# Reviewing a minibinder interface with tubulin-specific chaperone A

Tubulin-specific chaperone A is a small helical protein that assists the folding of β-tubulin. The site studied here ran along its helices, mixing many charged side chains with a few aromatic and aliphatic ones.

Target sequence: MSSTAELIKQCKVKTASVKRLHKEFLYYEKERDREQARVDKMKADNADASDLKQAENVLQESAMMIPQTRQRLEAAVAELQSFVSENEEDVKDTEELTAAKEMLAEIEKLFK

Starting binder, a 65-residue design with two helices: GEEEEFDEAEVILLEEIIDLLNQIEFLFRRLRMAARQGDRREVRSVVSRIRFLYEQLEDVVDELP

The predicted pose of the binder on its target:
């Protein structure tokens, strides 16, 4: 059984983990959008077929990072949700709990 | 001295550090391959990801006591 101080520390760390994975998810979405725009421009410019295929391979690889990162983010969110559900009373009235709830609400809004 | 163990929060941070370092190590392998092949686009892409992961790593390390 963890002390209140240990639970508050866990709350903070789990919230930060979600925040970092959310930032990573957004990073790969932005990367994929840039690679898509490049492929679209190459098609409009009638780029060499070999060059276009290489760009499409890069786009595909970038796009694959998104579902992988989403899965990790969803796992971290589930872990934070479980933590809050189990320990809310023990960390009541803390900035760490408030931040955890705000982060969960933000992610929920993003994914429906 | 007394034995001290990492608490659960510290273990989480250390596991994130190890995971980030493993991802960076993999990207260095990709960078070496791209350099050998003369693939400038791949070099730029990999370096961009490495820079991002180092920023994430710095953030995790700042949370260690």
């Amino acid at each position: 059984m963890s002390s209140t101080a240990e639970l508050i520390k866990q709350c903070k760390v789990k919230t930060a983990s979600v925040k970092r994975l959310h930032k990573e998810f957004l990073y790969y979405e932005k990367e994929r959008d840039r690679e898509q725009a490049r492929v679209d421009k190459m098609k409009a410019d009638n780029a060499d077929a070999s060059d276009l295929k290489q760009a499409e391979n890069v786009l595909q690889e970038s796009a694959m990072m998104i579902p992988q990162t989403r899965q990790r983010l969803e796992a971290a969110v589930a872990e934070l949700q479980s933590f809050v559900s189990e320990n809310e009373e023990d960390v009541k009235d803390t900035e760490e709990l408030t931040a955890a709830k705000e982060m969960l609400a933000e992610i929920e809004k993003l994914f429906k | 001295g007394e034995e001290e163990e990492f608490d659960e929060a510290e273990v989480i941070l250390l596991e994130e550090i190890i995971d980030l370092l493993n991802q960076i190590e993999f990207l260095f392998r990709r960078l070496r391959m791209a350099a050998r092949q003369g693939d400038r686009r791949e070099v730029r892409s990999v370096v961009s990801r490495i820079r991002f992961l180092y920023e994430q790593l710095e953030d995790v390390v700042d949370e260690l006591p």

All structures were modeled and all outcomes computed, so every effect on binding is a prediction rather than a measurement. Each round applied mutations to the incumbent, the best design up to that point, and compared the result with it.

## The middle of the site and its flanks

Round 1 tested F52Q, and predicted binding fell sharply. On the binder's second helix, F52 had packed against target K23, E24 and Y27, whereas glutamine only grazed Y27. The binder shifted, finding new contacts through its Q23 and F26 but losing others through R30, R41 and S48. The broad nonpolar ring probably helped seat the helix in a way that a flexible amide could not.

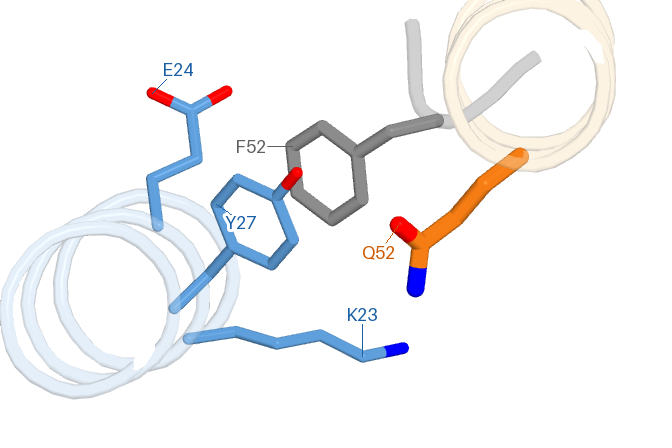
Binder mutation F52Q beside target K23, E24 and Y27, with the old side chain in gray, the new one in orange and target residues in blue. Only one of the repeated predictions is pictured each time, with dashes for its possible hydrogen bonds; the text goes by what most predictions agree on, which may be fewer bonds.

In round 2, modeled engagement of the target by the L13A/Q56S variant waned greatly. Binder L13, on the first helix, had rested on target V13, while Q56, on the second, had packed against target R20 and hydrogen-bonded to its backbone. Both shorter replacements hardly reached the target, and binder D59 and E63 lost their salt bridges to R20. Lost reach was a plausible cause, though the two mutations were not tested separately.

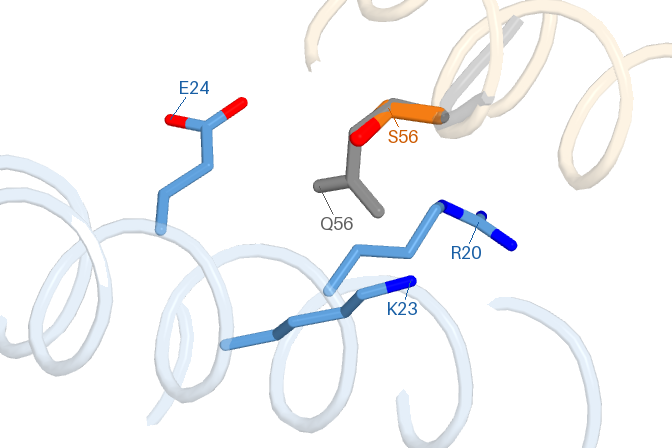
Binder mutation Q56S with target R20, K23 and E24.

With R30Q in round 3, binding was expected to stay about level with the incumbent. The salt bridge from this first-helix position to target E61 disappeared, as did the one from binder R49 to E61. Charge pairing with that glutamate therefore seemed dispensable, perhaps because water competes well for exposed charges. The starting design remained the incumbent.

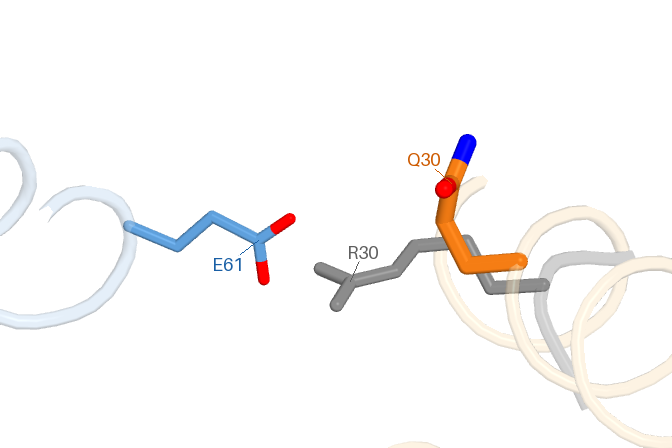
Binder mutation R30Q with target E61.

Round 4 brought D7N/E16Q, which made the design a poorer predicted binder. Binder D7, in the loop before the first helix, gave up its salt bridge to target K9, and the asparagine hydrogen-bonded to target E6 instead. Within that helix, Q16 kept the hydrogen bond to target S17, but a neutral hydrogen bond replaced the salt bridge to target R20. The amides preserved shape while removing charge, suggesting that at least one of the acids mattered.

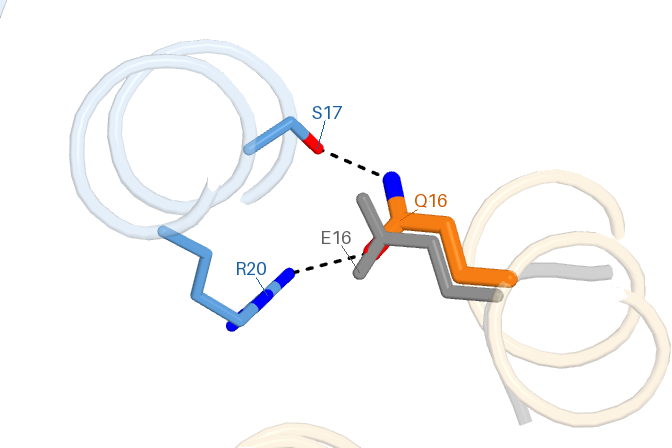
Binder mutation E16Q with target S17 and R20.

R41Y/F52R, in round 5, seemed to hurt predicted binding badly. Near the start of the second helix, binder R41 had paired with target E35 while lying close to the like-charged R38. Tyrosine hydrogen-bonded to E35 and packed on target E35, R38 and V58. Binder R52 retained packing only on target Y27, and binder R49 lost its own packing there and its salt bridge to target E31. Since replacing F52 alone had already been costly, this result said little about the tyrosine.

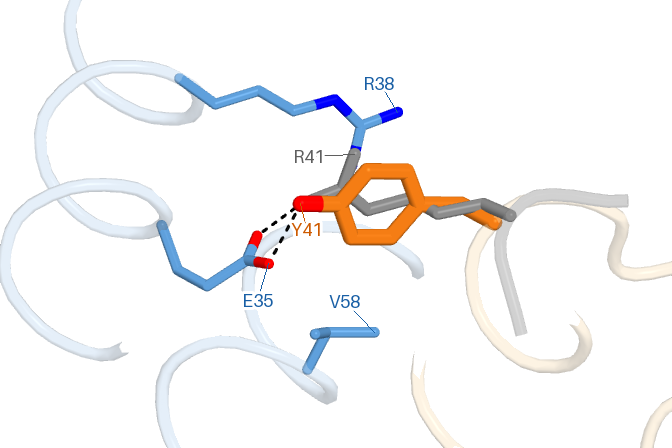
Binder mutation R41Y with target E35, R38 and V58.

## The surface from target K9 to R20

Computed binding after V60R, in round 6, was greatly reduced. Binder V60, late in the second helix, had packed against target R20. Arginine still packed there and added a salt bridge to target E24, but it placed a positive charge beside R20. Binder Q56 lost its hydrogen bond to the R20 backbone, and binder S48 and R49 lost contacts with target Y27. Both bulk and repulsion may have contributed.

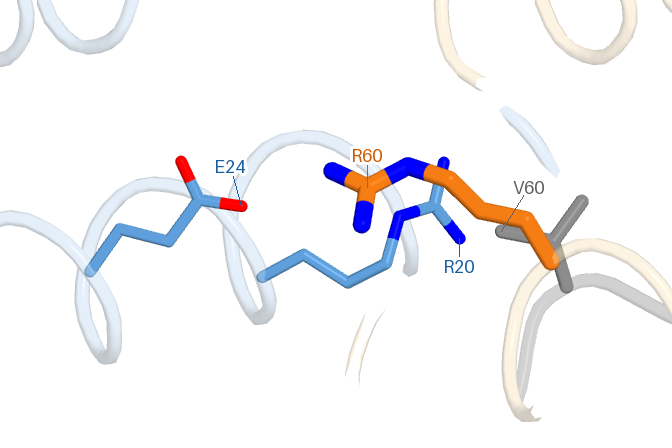
Binder mutation V60R with target R20 and E24.

In round 7, the E8M/E16H variant's predicted engagement dropped steeply. Binder E8, at the start of the first helix, had packed on target Q10, whereas methionine only brushed target E6. Histidine at binder position 16 barely reached target S17 and R20, and the salt bridge from binder E10 to target K9 also went. The first helix appeared to lose its grip, though either mutation could have been responsible.

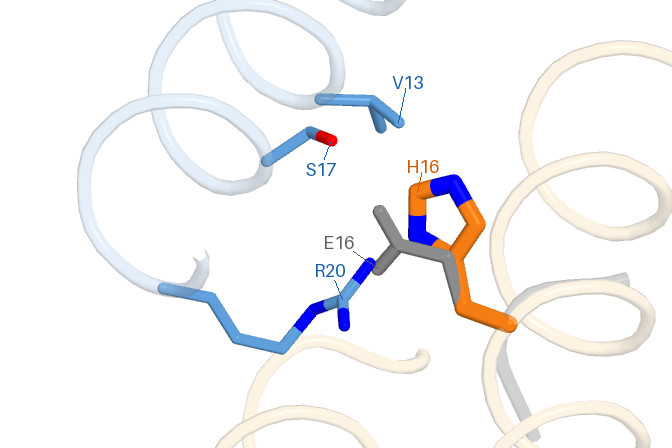
Binder mutation E16H with target V13, S17 and R20.

With I12M/V60D in round 8, binding was expected to fall far below the incumbent's. Binder I12 had packed on target V13 and K14 from the first helix, and V60 on target R20 from the second. The variant could not be placed reliably on the target, so there were no new contacts to interpret. An aspartate near R20 might have looked complementary, but it brought no evident benefit in this pairing.

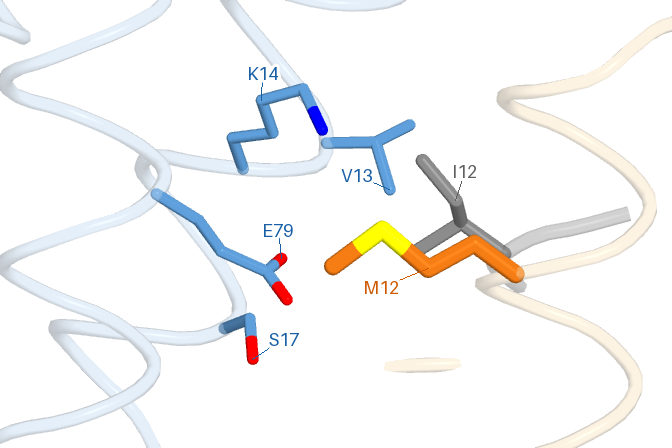
Binder mutation I12M with target V13, K14, S17 and E79.

Round 9 tried V60Y alone, producing a much poorer predicted binder. Tyrosine packed on target A16 and R20 and hydrogen-bonded to R20, while binder D19 and L20 also gained contacts with that arginine. However, binder Q56 again lost its hydrogen bond to the target backbone, and binder A9 came off target V13. As with arginine, a large side chain at position 60 seemed to make local contacts at the expense of the wider fit.

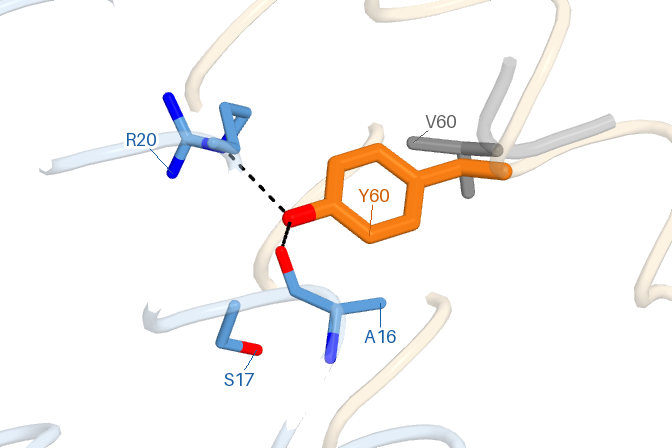
Binder mutation V60Y with target A16, S17 and R20.

D7Q/E16A, in round 10, appeared very damaging to modeled binding. Binder Q7 packed on target E6 instead of pairing with K9, and alanine at binder position 16 lost the hydrogen bond to target S17 and the salt bridge to R20. Binder E10 and D59 lost their salt bridges too. The setback exceeded that of round 4, possibly because glutamine at 16 had preserved hydrogen bonds that alanine could not make.

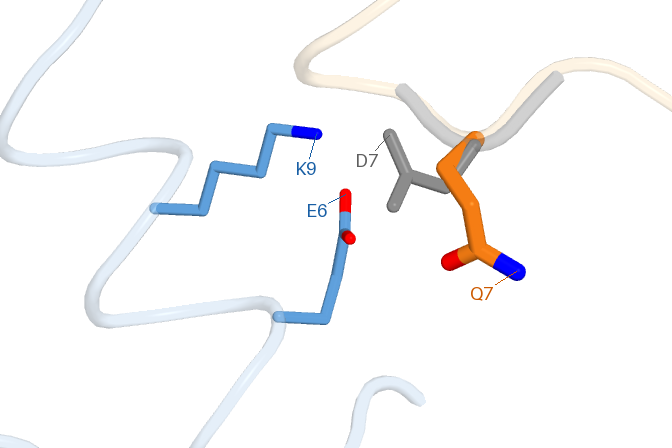
Binder mutation D7Q with target E6 and K9.

Predicted binding after E16L/D59Y, in round 11, was far weaker. Binder E16 and D59 had formed salt bridges to target R20 from opposite helices, and both became large, uncharged residues. No dependable model of the complex emerged. Removing two partners of the same arginine was a reasonable explanation, but there were no contacts to confirm it.

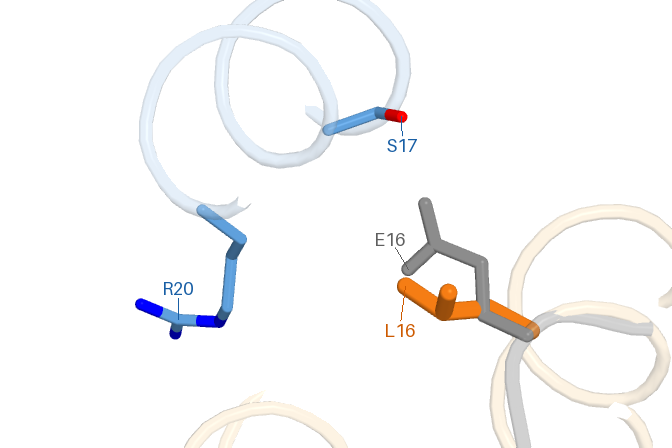
Binder mutation E16L with target S17 and R20.

In round 12, computed engagement by the E16N/P65N variant declined markedly. Binder N16 hydrogen-bonded to target S17 and R20 but could not form a salt bridge. At the binder's C terminus, P65 had only skimmed target K9, and asparagine made no lasting contact. Binder D19 gained a salt bridge to R20 while sitting close to the like-charged target E24, and binder Q56 and D59 lost their polar links to R20. Hydrogen bonding at position 16 apparently did not suffice to hold the original arrangement.

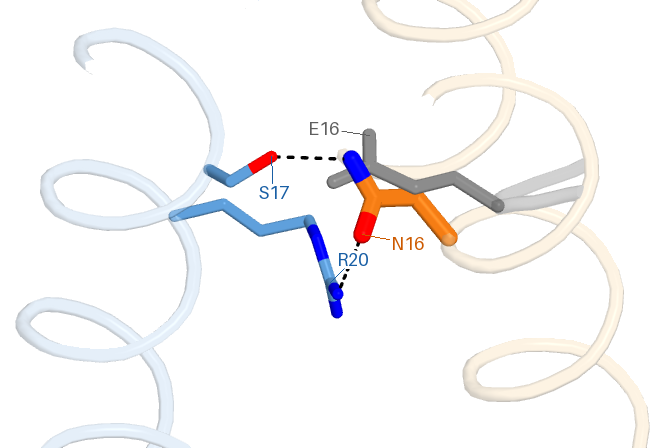
Binder mutation E16N with target S17 and R20.

## The first helix beside target K14 and S17

With I12Q in round 13, binding was expected to increase relative to the incumbent. Glutamine kept isoleucine's packing on target V13 and exchanged packing on target K14 for a hydrogen bond. Its methylene groups could cover the valine while its amide met the lysine, which probably suited this partly polar surface. The gain belonged to this single mutation, and the I12Q design became the incumbent.

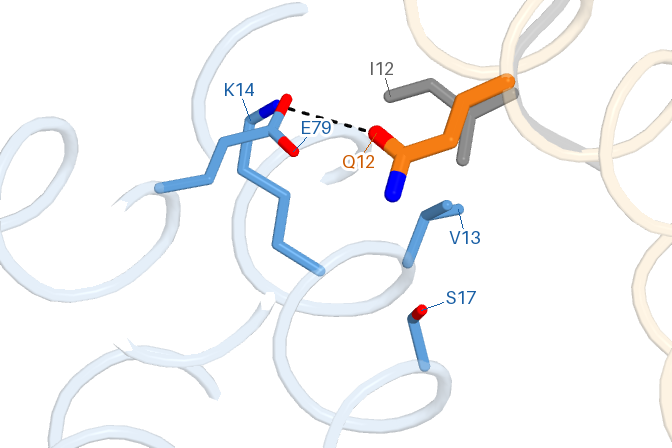
Binder mutation I12Q with target V13, K14, S17 and E79.

Round 14 added E16W/S48A, making a far poorer predicted binder than the new incumbent. Tryptophan hydrogen-bonded to target S17 and packed on S17 and L21, but the salt bridge to target R20 was gone, and binder D59 also let go of R20. On the second helix, binder S48 had hydrogen-bonded to target Y27, which alanine scarcely touched. The added packing did not appear to repay these combined polar losses.

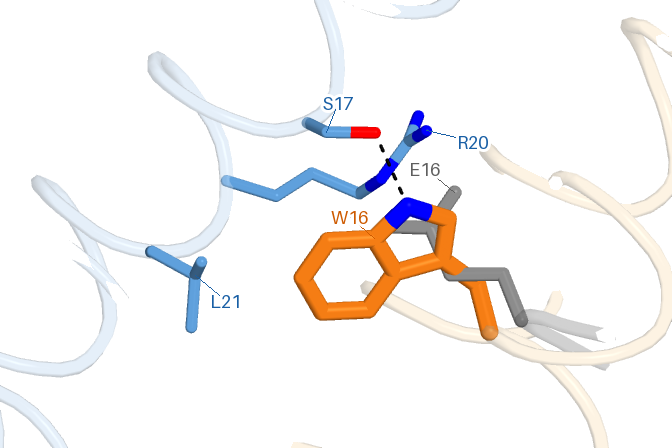
Binder mutation E16W with target S17, R20 and L21.

E16R/V60I, in round 15, seemed to harm predicted binding severely. Binder R16 abandoned target S17 and R20 for a salt bridge with target E24, close to the like-charged target R72. Binder I60 still packed on R20, and binder Q12 gained a hydrogen bond to target E79, but binder D59 again lost R20. Charge reversal was the likelier cause, although the slightly larger isoleucine could not be cleared. The I12Q design remained the incumbent.

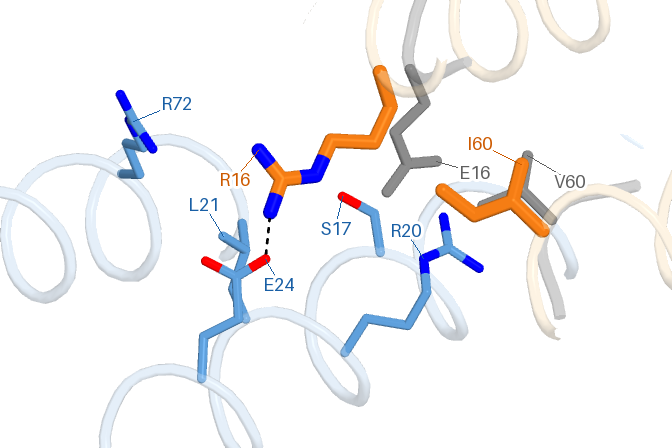
Binder mutations E16R and V60I with target S17, R20, L21, E24 and R72.

## Target E24 and the patch around M42 and V58

Predicted binding after Q23R/R41F, in round 16, improved. Binder Q23, on the first helix, had hardly touched the target, whereas arginine formed a salt bridge to target E24 despite the nearby target R72. Binder F41 gave up the salt bridge to target E35, removed a positive charge beside target R38, and packed across target R38, M42, D51, Q54 and A55. Binder D39 also settled against Q54, although binder E42 and R44 now lay near like charges at target E61 and R38, respectively. Either the new ion pair or the broader packing could have supplied the gain, and both mutations were carried forward.

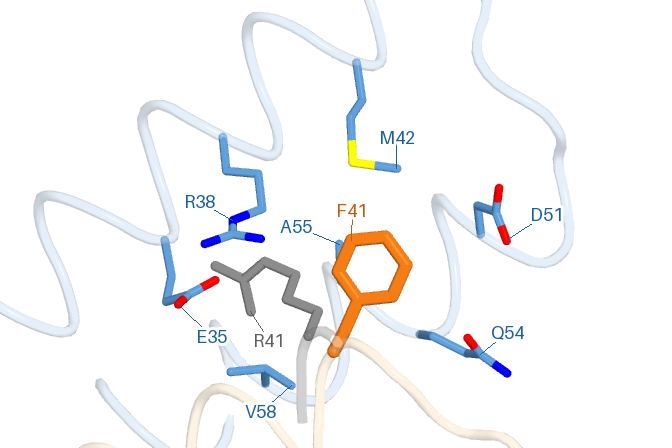
Binder mutation R41F with target E35, R38, M42, D51, Q54, A55 and V58.

In round 17, modeled engagement by the S45M variant stayed essentially unchanged. Binder S45, on the second helix, had only lightly touched target E31 and V58, while methionine packed on both. The contacts did not explain why this brought no gain, and the incumbent kept its serine.

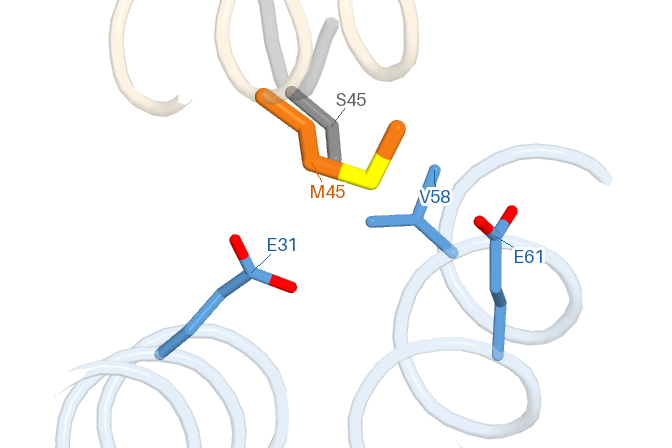
Binder mutation S45M with target E31, V58 and E61.

## The assembled interface

The best design carried I12Q/Q23R/R41F. It was predicted to bind better than the starting design, and its interface was modeled with confidence.

Final sequence: GEEEEFDEAEVQLLEEIIDLLNRIEFLFRRLRMAARQGDRFEVRSVVSRIRFLYEQLEDVVDELP

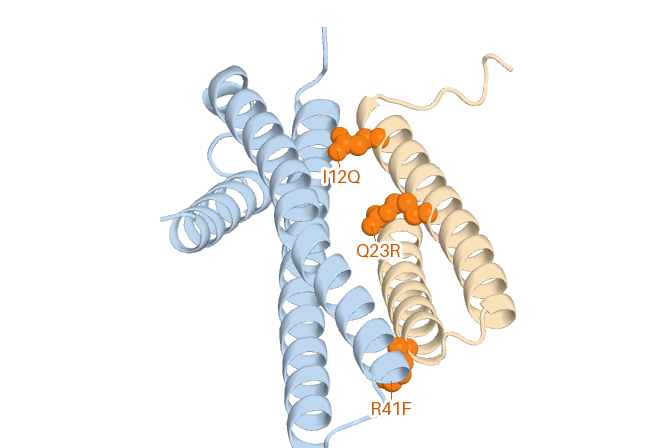
The whole final complex, with the target in pale blue, the binder in pale orange and the side chains that differ from the start as orange spheres.

The predictions favored a binder that surrounded target R20 with acids at positions 16, 59 and 63, supported by glutamine at 56 and a compact valine at 60. Every variant replacing binder E16 fared worse, although each also carried a second mutation. The phenylalanine at binder position 52, lying over target K23, E24 and Y27, had direct support from a single substitution, as did the glutamine at 12 between target V13 and K14.

Arginine at binder position 23 and phenylalanine at 41 were favored as a pair. Binder D7 near target K9, L13 on target V13 and S48 beside target Y27 looked worth keeping, on the evidence of paired mutations only, while positions 30 and 45 each tolerated the one substitution tried. The predictions argued against removing negative charge around target R20, putting a large side chain at binder position 60, or giving up the ring at 52, even when the variant gained contacts elsewhere.